The target is an MmcQ/YjbR family DNA-binding protein from Bacillota.

Target sequence: MTSADWIKEAIQEKAGVEMDFKLEWDAFRFLLFHKMFAMLGYNKEREPILTLKLPPEEGAWYREEYDFITEGYYMNKVHWISIRYEETDQQLLAELMDKSYEHFLRTLTKKQQQQIYELQHGK

Starting minibinder sequence: GKAEINRKVAEARREAKQEGYEGLAAASDDPLKLLRLMVSLAQYEDNFNKSEAGRAALEIYEEIKSQ

Every structure and binding outcome here comes from computation, not from experiment.

## Round 1: E45Y

Assuming the starting binder acquires E45Y, the complex is predicted to be far less stable. Binder E45, in a loop, rests against target M36 and W80 and forms a salt bridge with target K53. The variant cannot be placed reliably on the target, plausibly because tyrosine adds bulk and removes the charge that pairs with the lysine. The starting design stays.

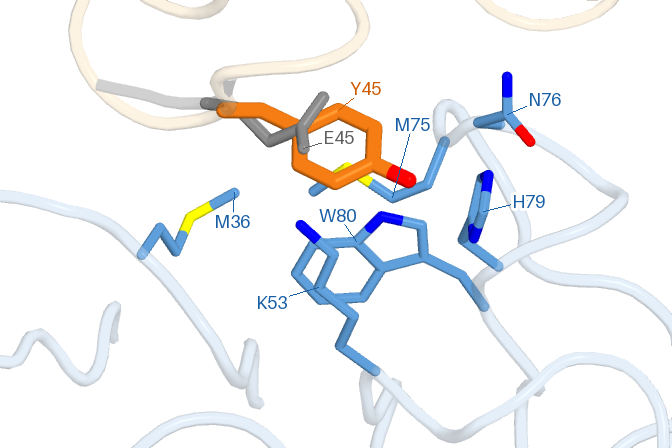
E45Y laid onto the earlier design's pose near target M36, K53 and W80, with the old side chain gray, the new one orange and target residues blue. Here and below, any dashes link polar atoms that lie close in one sampled model; the discussion ignores those that don't recur across predictions.

## Round 2: Y21L, G23W, R36K

Computed against the best design so far, Y21L, G23W and R36K are strongly negative for binding. Binder loop residue Y21 lies against target M75 and N76 and hydrogen-bonds to the latter. Binder G23 grazes target Y73 and Y74, while binder R36 has no lasting contact. No dependable arrangement emerges for the variant, so the damage cannot be traced to one edit. None is kept.

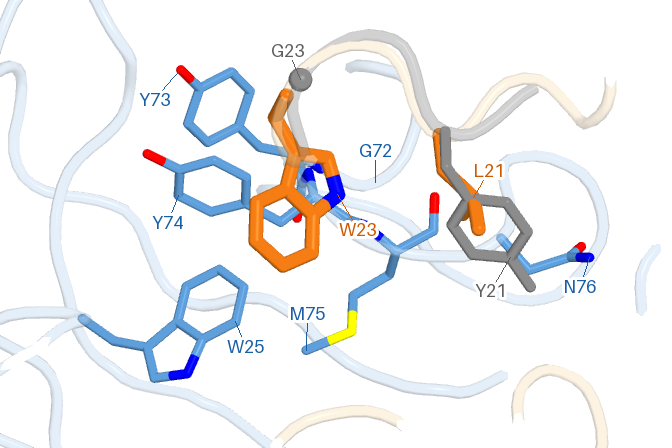
Y21L and G23W laid onto the earlier design's pose, with target Y73, Y74, M75 and N76.

## Round 3: Q43W

The Q43W variant is predicted to bind about the same as the best design so far. Binder Q43, in helix 3, only brushes target K35, and the much larger tryptophan finds no consistent partner. There seems to be little for a side chain to gain or lose here, and the edit is dropped.

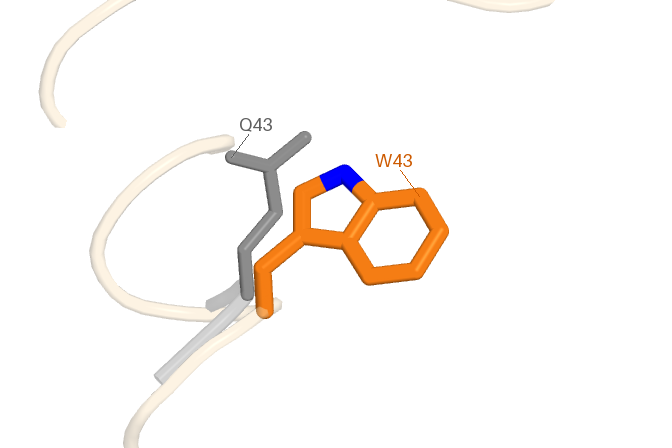
Q43W on the binder, with no target residue near enough to draw.

## Round 4: G23D

As a result of G23D, predicted affinity increases sharply. Where glycine in binder helix 2 hardly reaches target Y73 and Y74, aspartate sits against both. Other contacts follow: binder A27 meets target Y74, and binder S40 and E45 hydrogen-bond to target W25 and W80, respectively. A short polar side chain may suit these tyrosines and help seat the whole binder. G23D is carried forward.

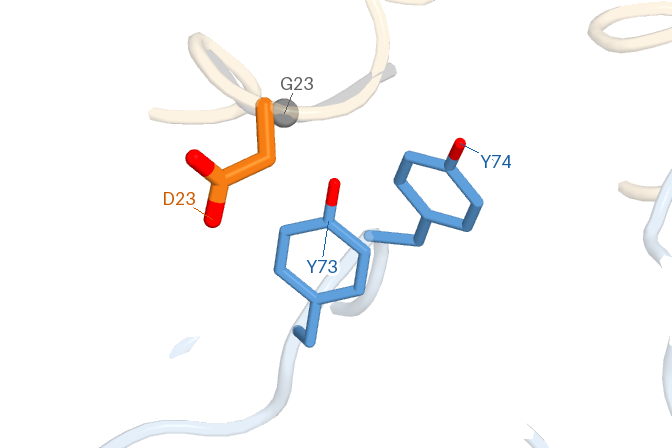
G23D beside target Y73 and Y74.

## Round 5: Q43V

When Q43V is introduced into the best design so far, modelled binding holds roughly steady. The binder glutamine's glancing contact with target K35 disappears, and valine makes no regular contact in its place. As with tryptophan, the side chain here appears to matter little. The edit is not kept in this round.

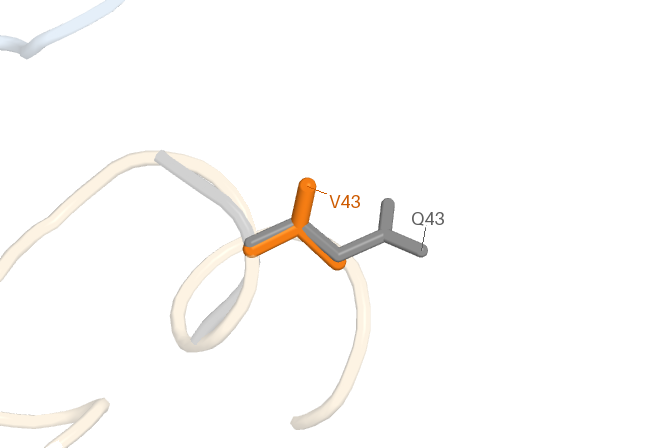
Q43V on the binder, with no target residue within drawing distance.

## Round 6: E15L, S40D, Q43V

Once E15L, S40D and Q43V are in place, the binder is expected to hold the target more tightly. In binder helix 3, D40 keeps serine's hydrogen bond to target W25 and adds salt bridges with target K22 and R29. Binder V43 makes a backbone hydrogen bond to target K35, though binder Y44 stops packing against target M36. Position 15, in binder helix 1, has no steady contact before or after.

The new charge pairing is the likeliest benefit, since Q43V alone changes little, but S40D is not tested by itself. All three edits are carried forward.

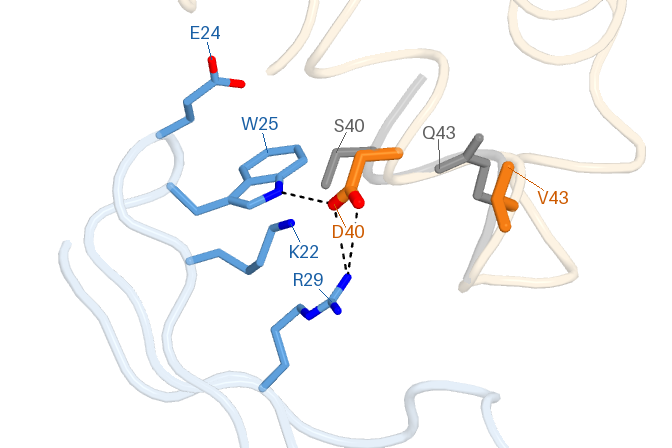
S40D and Q43V with target K22, E24, W25 and R29.

## Round 7: D40M, V43D, E62R

Assuming the binder takes on D40M, V43D and E62R, the modelled complex is much less stable. Binder M40 lies against target K22, E24 and W25 but lacks aspartate's salt bridges and hydrogen bond. Binder D43 only skims target K35, losing the backbone hydrogen bond, and binder position 62 stays out of contact. Nonpolar packing probably cannot replace the charge pairing at position 40, although the other edits may contribute. The set is discarded.

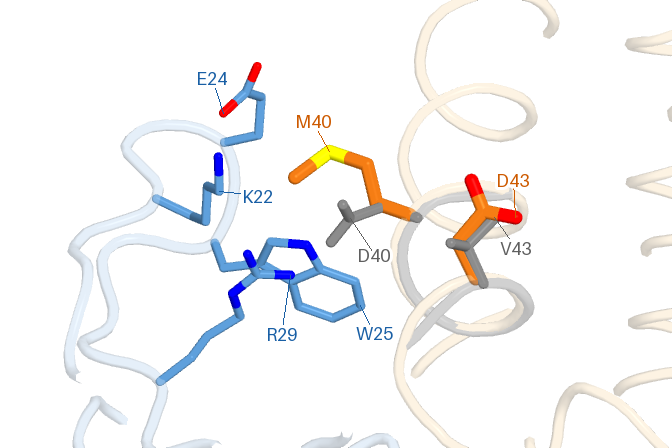
D40M and V43D with target K22, E24, W25 and R29.

## Round 8: L24Q, L37D, N47L

For L24Q, L37D and N47L, the computed effect on binding is heavily negative. Binder L24 normally covers target W25 and Y74, and binder L37 meets target E24 and W25. Binder N47 hydrogen-bonds to target K53 and W80. The variant has no trustworthy pose, but the chemistry suggests why: hydrophobic contacts turn polar, an acid arrives near target E24, and leucine's side chain cannot hydrogen-bond. The edits are dropped.

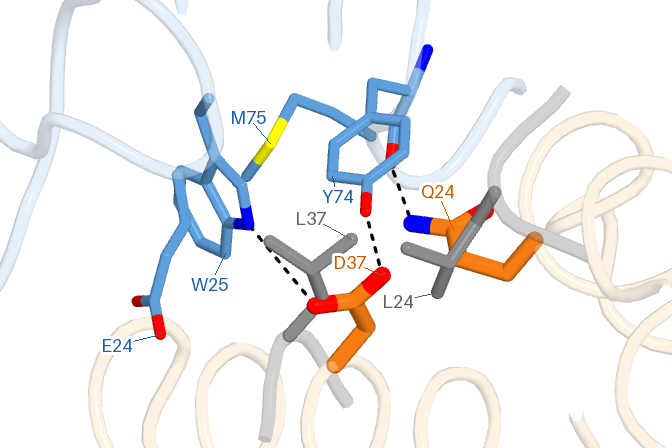
L37D and L24Q with target E24, W25, Y74 and M75.

## Round 9: Y21D, D23E, Y44W

The variant with Y21D, D23E and Y44W is predicted to bind far more weakly than the best design so far. Binder D21 loses target N76 and scarcely reaches M75. Binder E23 gains a salt bridge with target K77 but leaves Y74. Binder W44 leans on target R29 and M36, without tyrosine's contact with target L31 or its backbone hydrogen bond to M36.

Losses spread further, including the salt bridge between binder D40 and target R29, which suggests a poorer overall fit. None of the edits is kept.

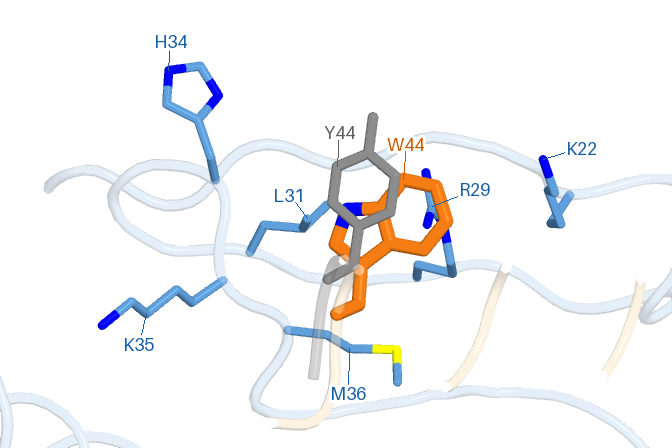
Y44W among target R29, L31, K35 and M36.

## Round 10: L24M

As a result of L24M, computed affinity decreases. Leucine in binder helix 2 spans target W25 and Y74, whereas methionine reaches only Y74. Binder A27 also loses target Y74, although binder Y44 regains its packing with target M36. Leucine's shape seems to fill the space between the aromatic rings better, and L24 stays.

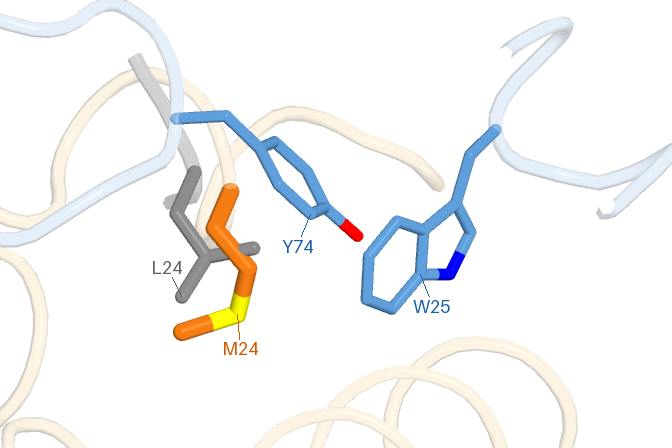
L24M beside target W25 and Y74.

## Round 11: R36H, A42E, E45D

When R36H, A42E and E45D enter the best design so far, predicted binding declines steeply. Binder positions 36 and 42, in helix 3, make no sustained contact in either form. Binder D45 keeps the salt bridge with target K53 and meets target M75, but gives up packing against target M36 and W80 and the hydrogen bond to W80. Glutamate's reach may therefore matter as well as its charge, though the edit is not isolated. The set is dropped.

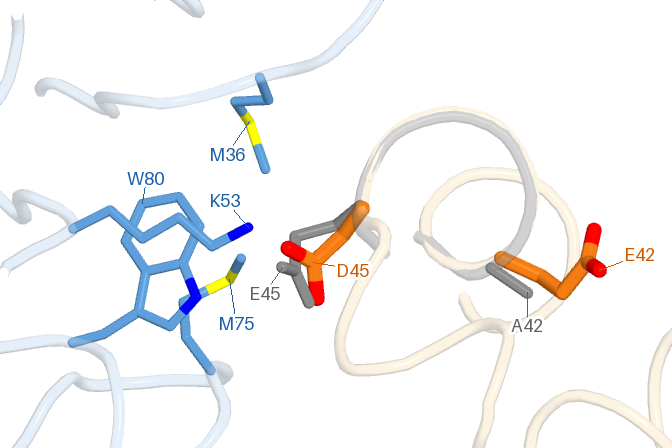
E45D and A42E with target M36, K53, M75 and W80.

## Round 12: D23F

Once D23F is in place, the binder is expected to hold the target far more loosely. Phenylalanine still contacts target Y73 and Y74, but binder A27 loses target Y74 and binder E45 loses target M36. The ring may be too bulky to let the binder settle, or aspartate's charge may be missed. Aromatic neighbors evidently do not always call for an aromatic partner. D23 stays.

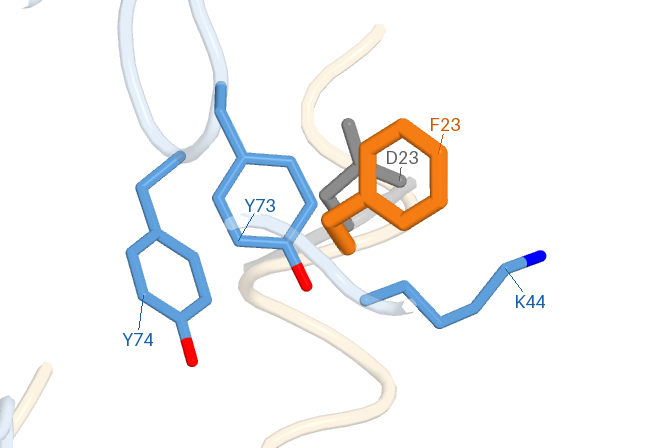
D23F with target K44, Y73 and Y74.

## Round 13: E22Q

Assuming the binder acquires E22Q, the complex is predicted to be about as stable as before. Binder E22, in helix 2, forms a salt bridge with target K77, which neutral glutamine only grazes. That pairing seems to contribute little, as is common when water competes for surface charges. The edit is not kept.

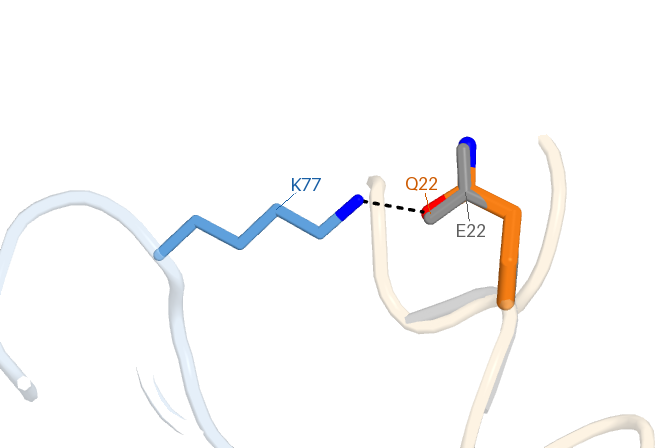
E22Q next to target K77.

## Round 14: R36V, M38F, D46W

Computed against the best design so far, R36V, M38F and D46W are positive for binding. In binder helix 4, W46 gives up aspartate's salt bridge with target K35 but still lies against that lysine and now reaches target F104. In binder helix 3, V36 just brushes target E24, and position 38 remains without a steady partner. Binder D23 also gains a hydrogen bond to the backbone of target Y74.

Covering a nonpolar patch with the indole ring is a plausible source of the gain, but the edits are not separated. All three are carried forward.

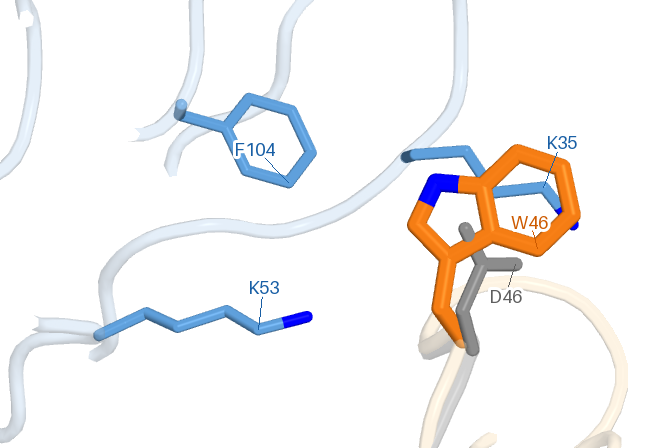
D46W with target K35, K53 and F104.

## Round 15: L37H, L41A, E45W

The variant with L37H, L41A and E45W is modelled as binding much more weakly than the best design so far. Binder L37 and L41, in helix 3, both press on target W25, with L41 also meeting target M75. Binder E45 bonds to target K53 and W80. No reliable complex is found, so the loss of hydrophobic cover and charge pairing is only a likely explanation. The edits are discarded.

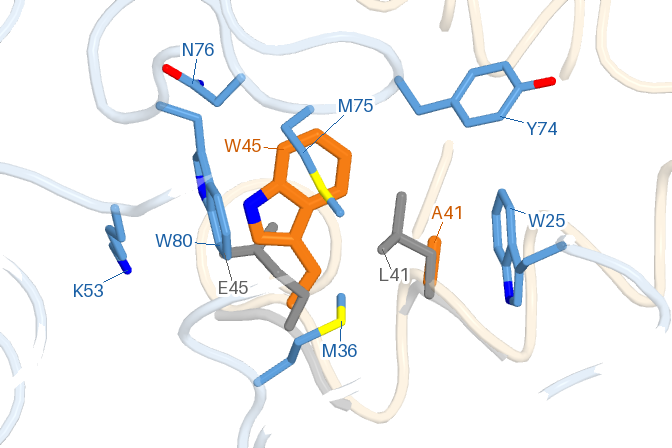
E45W and L41A laid onto the earlier design's pose, with target W25, M36, K53, M75 and W80.

## Round 16: L24I, L37F, N47D

As a result of L24I, L37F and N47D, predicted affinity decreases. Binder I24 keeps target Y74 but loses W25, as methionine does, while binder F37 retains target E24 and W25. In binder helix 4, D47 turns the hydrogen bond with target K53 into a salt bridge and adds a hydrogen bond to target H79. The lost contact at position 24 may outweigh these gains, though either other edit could carry its own cost. None is kept.

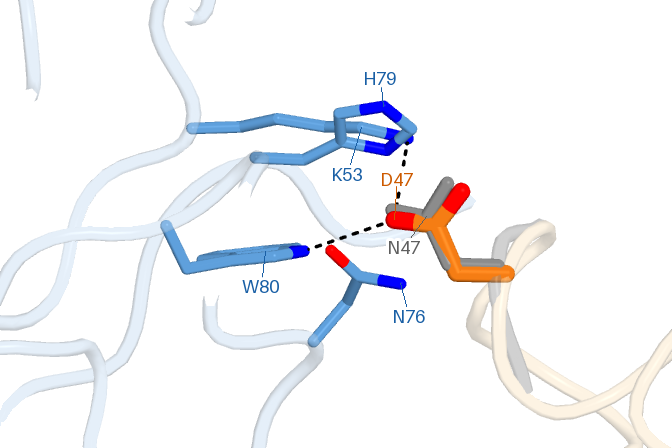
N47D among target K53, N76, H79 and W80.

## Round 17: Y21N, D23V, D40Y

When Y21N, D23V and D40Y are introduced, computed binding falls far below that of the best design so far. The edits remove the binder ring that rests on target M75 and N76, the acid that by now pairs with target K77, and the acid that pairs with target K22 and R29. Any of these losses could explain why the variant finds no convincing placement. The set is dropped.

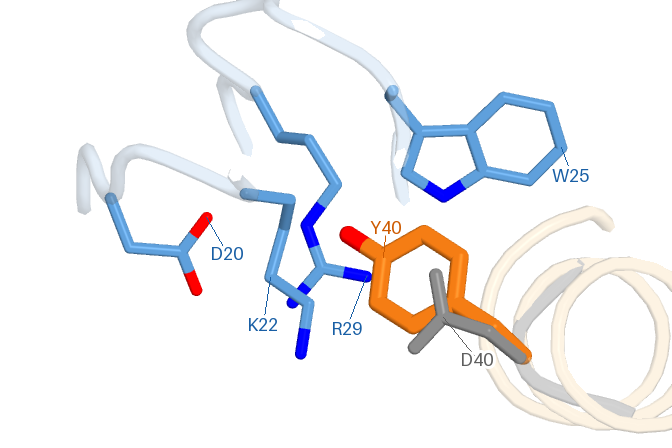
D40Y laid onto the earlier design's pose, with target D20, K22, W25 and R29.

## Round 18: D23M, A27V, W46D

Once D23M, A27V and W46D are in place, the binder is predicted to hold the target more loosely. Binder M23 contacts only target Y73, losing Y74 and K77, while binder loop residue V27 still meets target Y74. Binder D46 recovers its salt bridge with target K35 but loses F104. Binder E22 and Y44 regain their salt bridge with target K77 and packing with target M36, respectively, apparently too little to offset the losses. The edits are not kept.

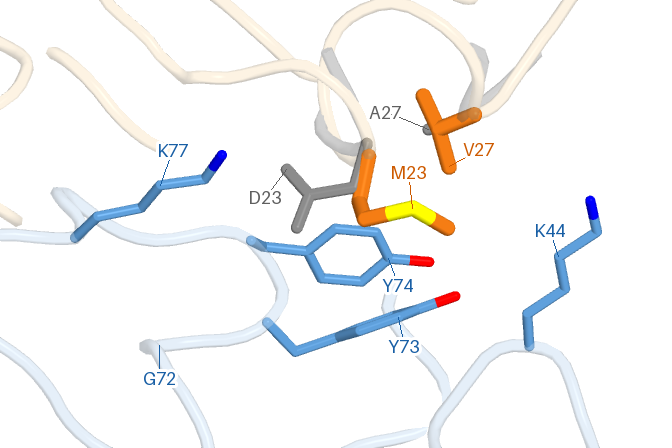
D23M and A27V with target Y73, Y74 and K77.

## Round 19: Y21V, D23M, V36L

Assuming the binder acquires Y21V, D23M and V36L, the complex is expected to be far less stable. Binder V36 hardly meets target E24, so suspicion falls on replacing binder Y21 and D23, which together grip the target loop from Y73 to K77. The variant's placement is too uncertain to confirm this, and the edits are dropped.

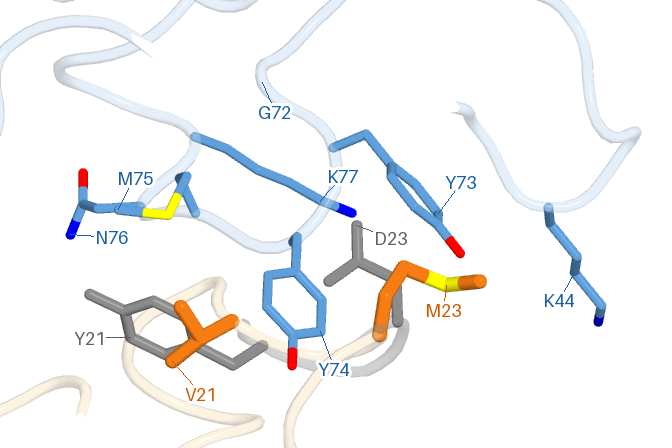
D23M and Y21V with target Y73, Y74, M75, N76 and K77.

## The final design

The overall best design comes from round 14 and carries E15L, G23D, R36V, M38F, S40D, Q43V and D46W. It is predicted to bind far better than the start, and its interface is modelled with confidence.

Final sequence: GKAEINRKVAEARRLAKQEGYEDLAAASDDPLKLLVLFVDLAVYEWNFNKSEAGRAALEIYEEIKSQ

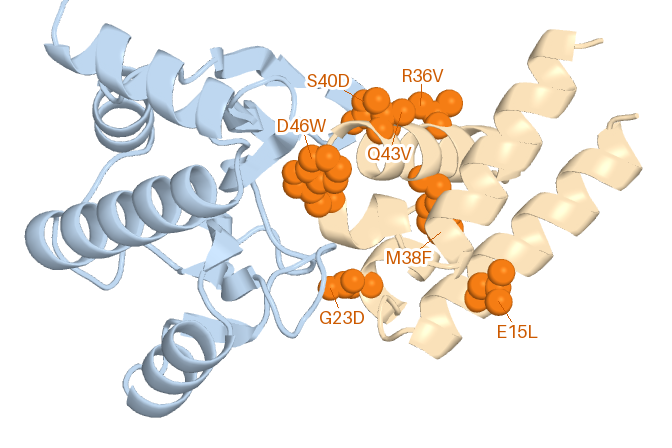
The whole final complex, with the target pale blue, the binder pale orange and side chains that differ from the start as orange spheres.

## What this target wants from a binder

Along the target loop from Y73 to K77, the predictions favor aspartate at binder position 23, well ahead of glycine or phenylalanine. They also favor leucine at binder position 24, bridging target Y74 and W25. Single edits support both preferences, as well as glutamate over tyrosine at binder position 45, facing target K53 and W80.

The other preferences are inferred from grouped edits. On the polar side, the predictions favor binder D40 against target K22 and R29, and a hydrogen-bonding residue such as N47 by target K53 and W80. For packing, they favor binder L37 and L41 over target W25, binder Y21 on target M75 and N76, binder Y44 on target R29 and L31, and binder W46 on target K35 and F104.

Binder position 43 tolerates quite different neutral side chains, and position 22 can lose its charge. The changes to avoid, by these predictions, are swapping the binder's acids at 23, 40 and 45 for hydrophobic residues, shortening E45, shrinking Y21, and reshaping the interface leucines or making them polar.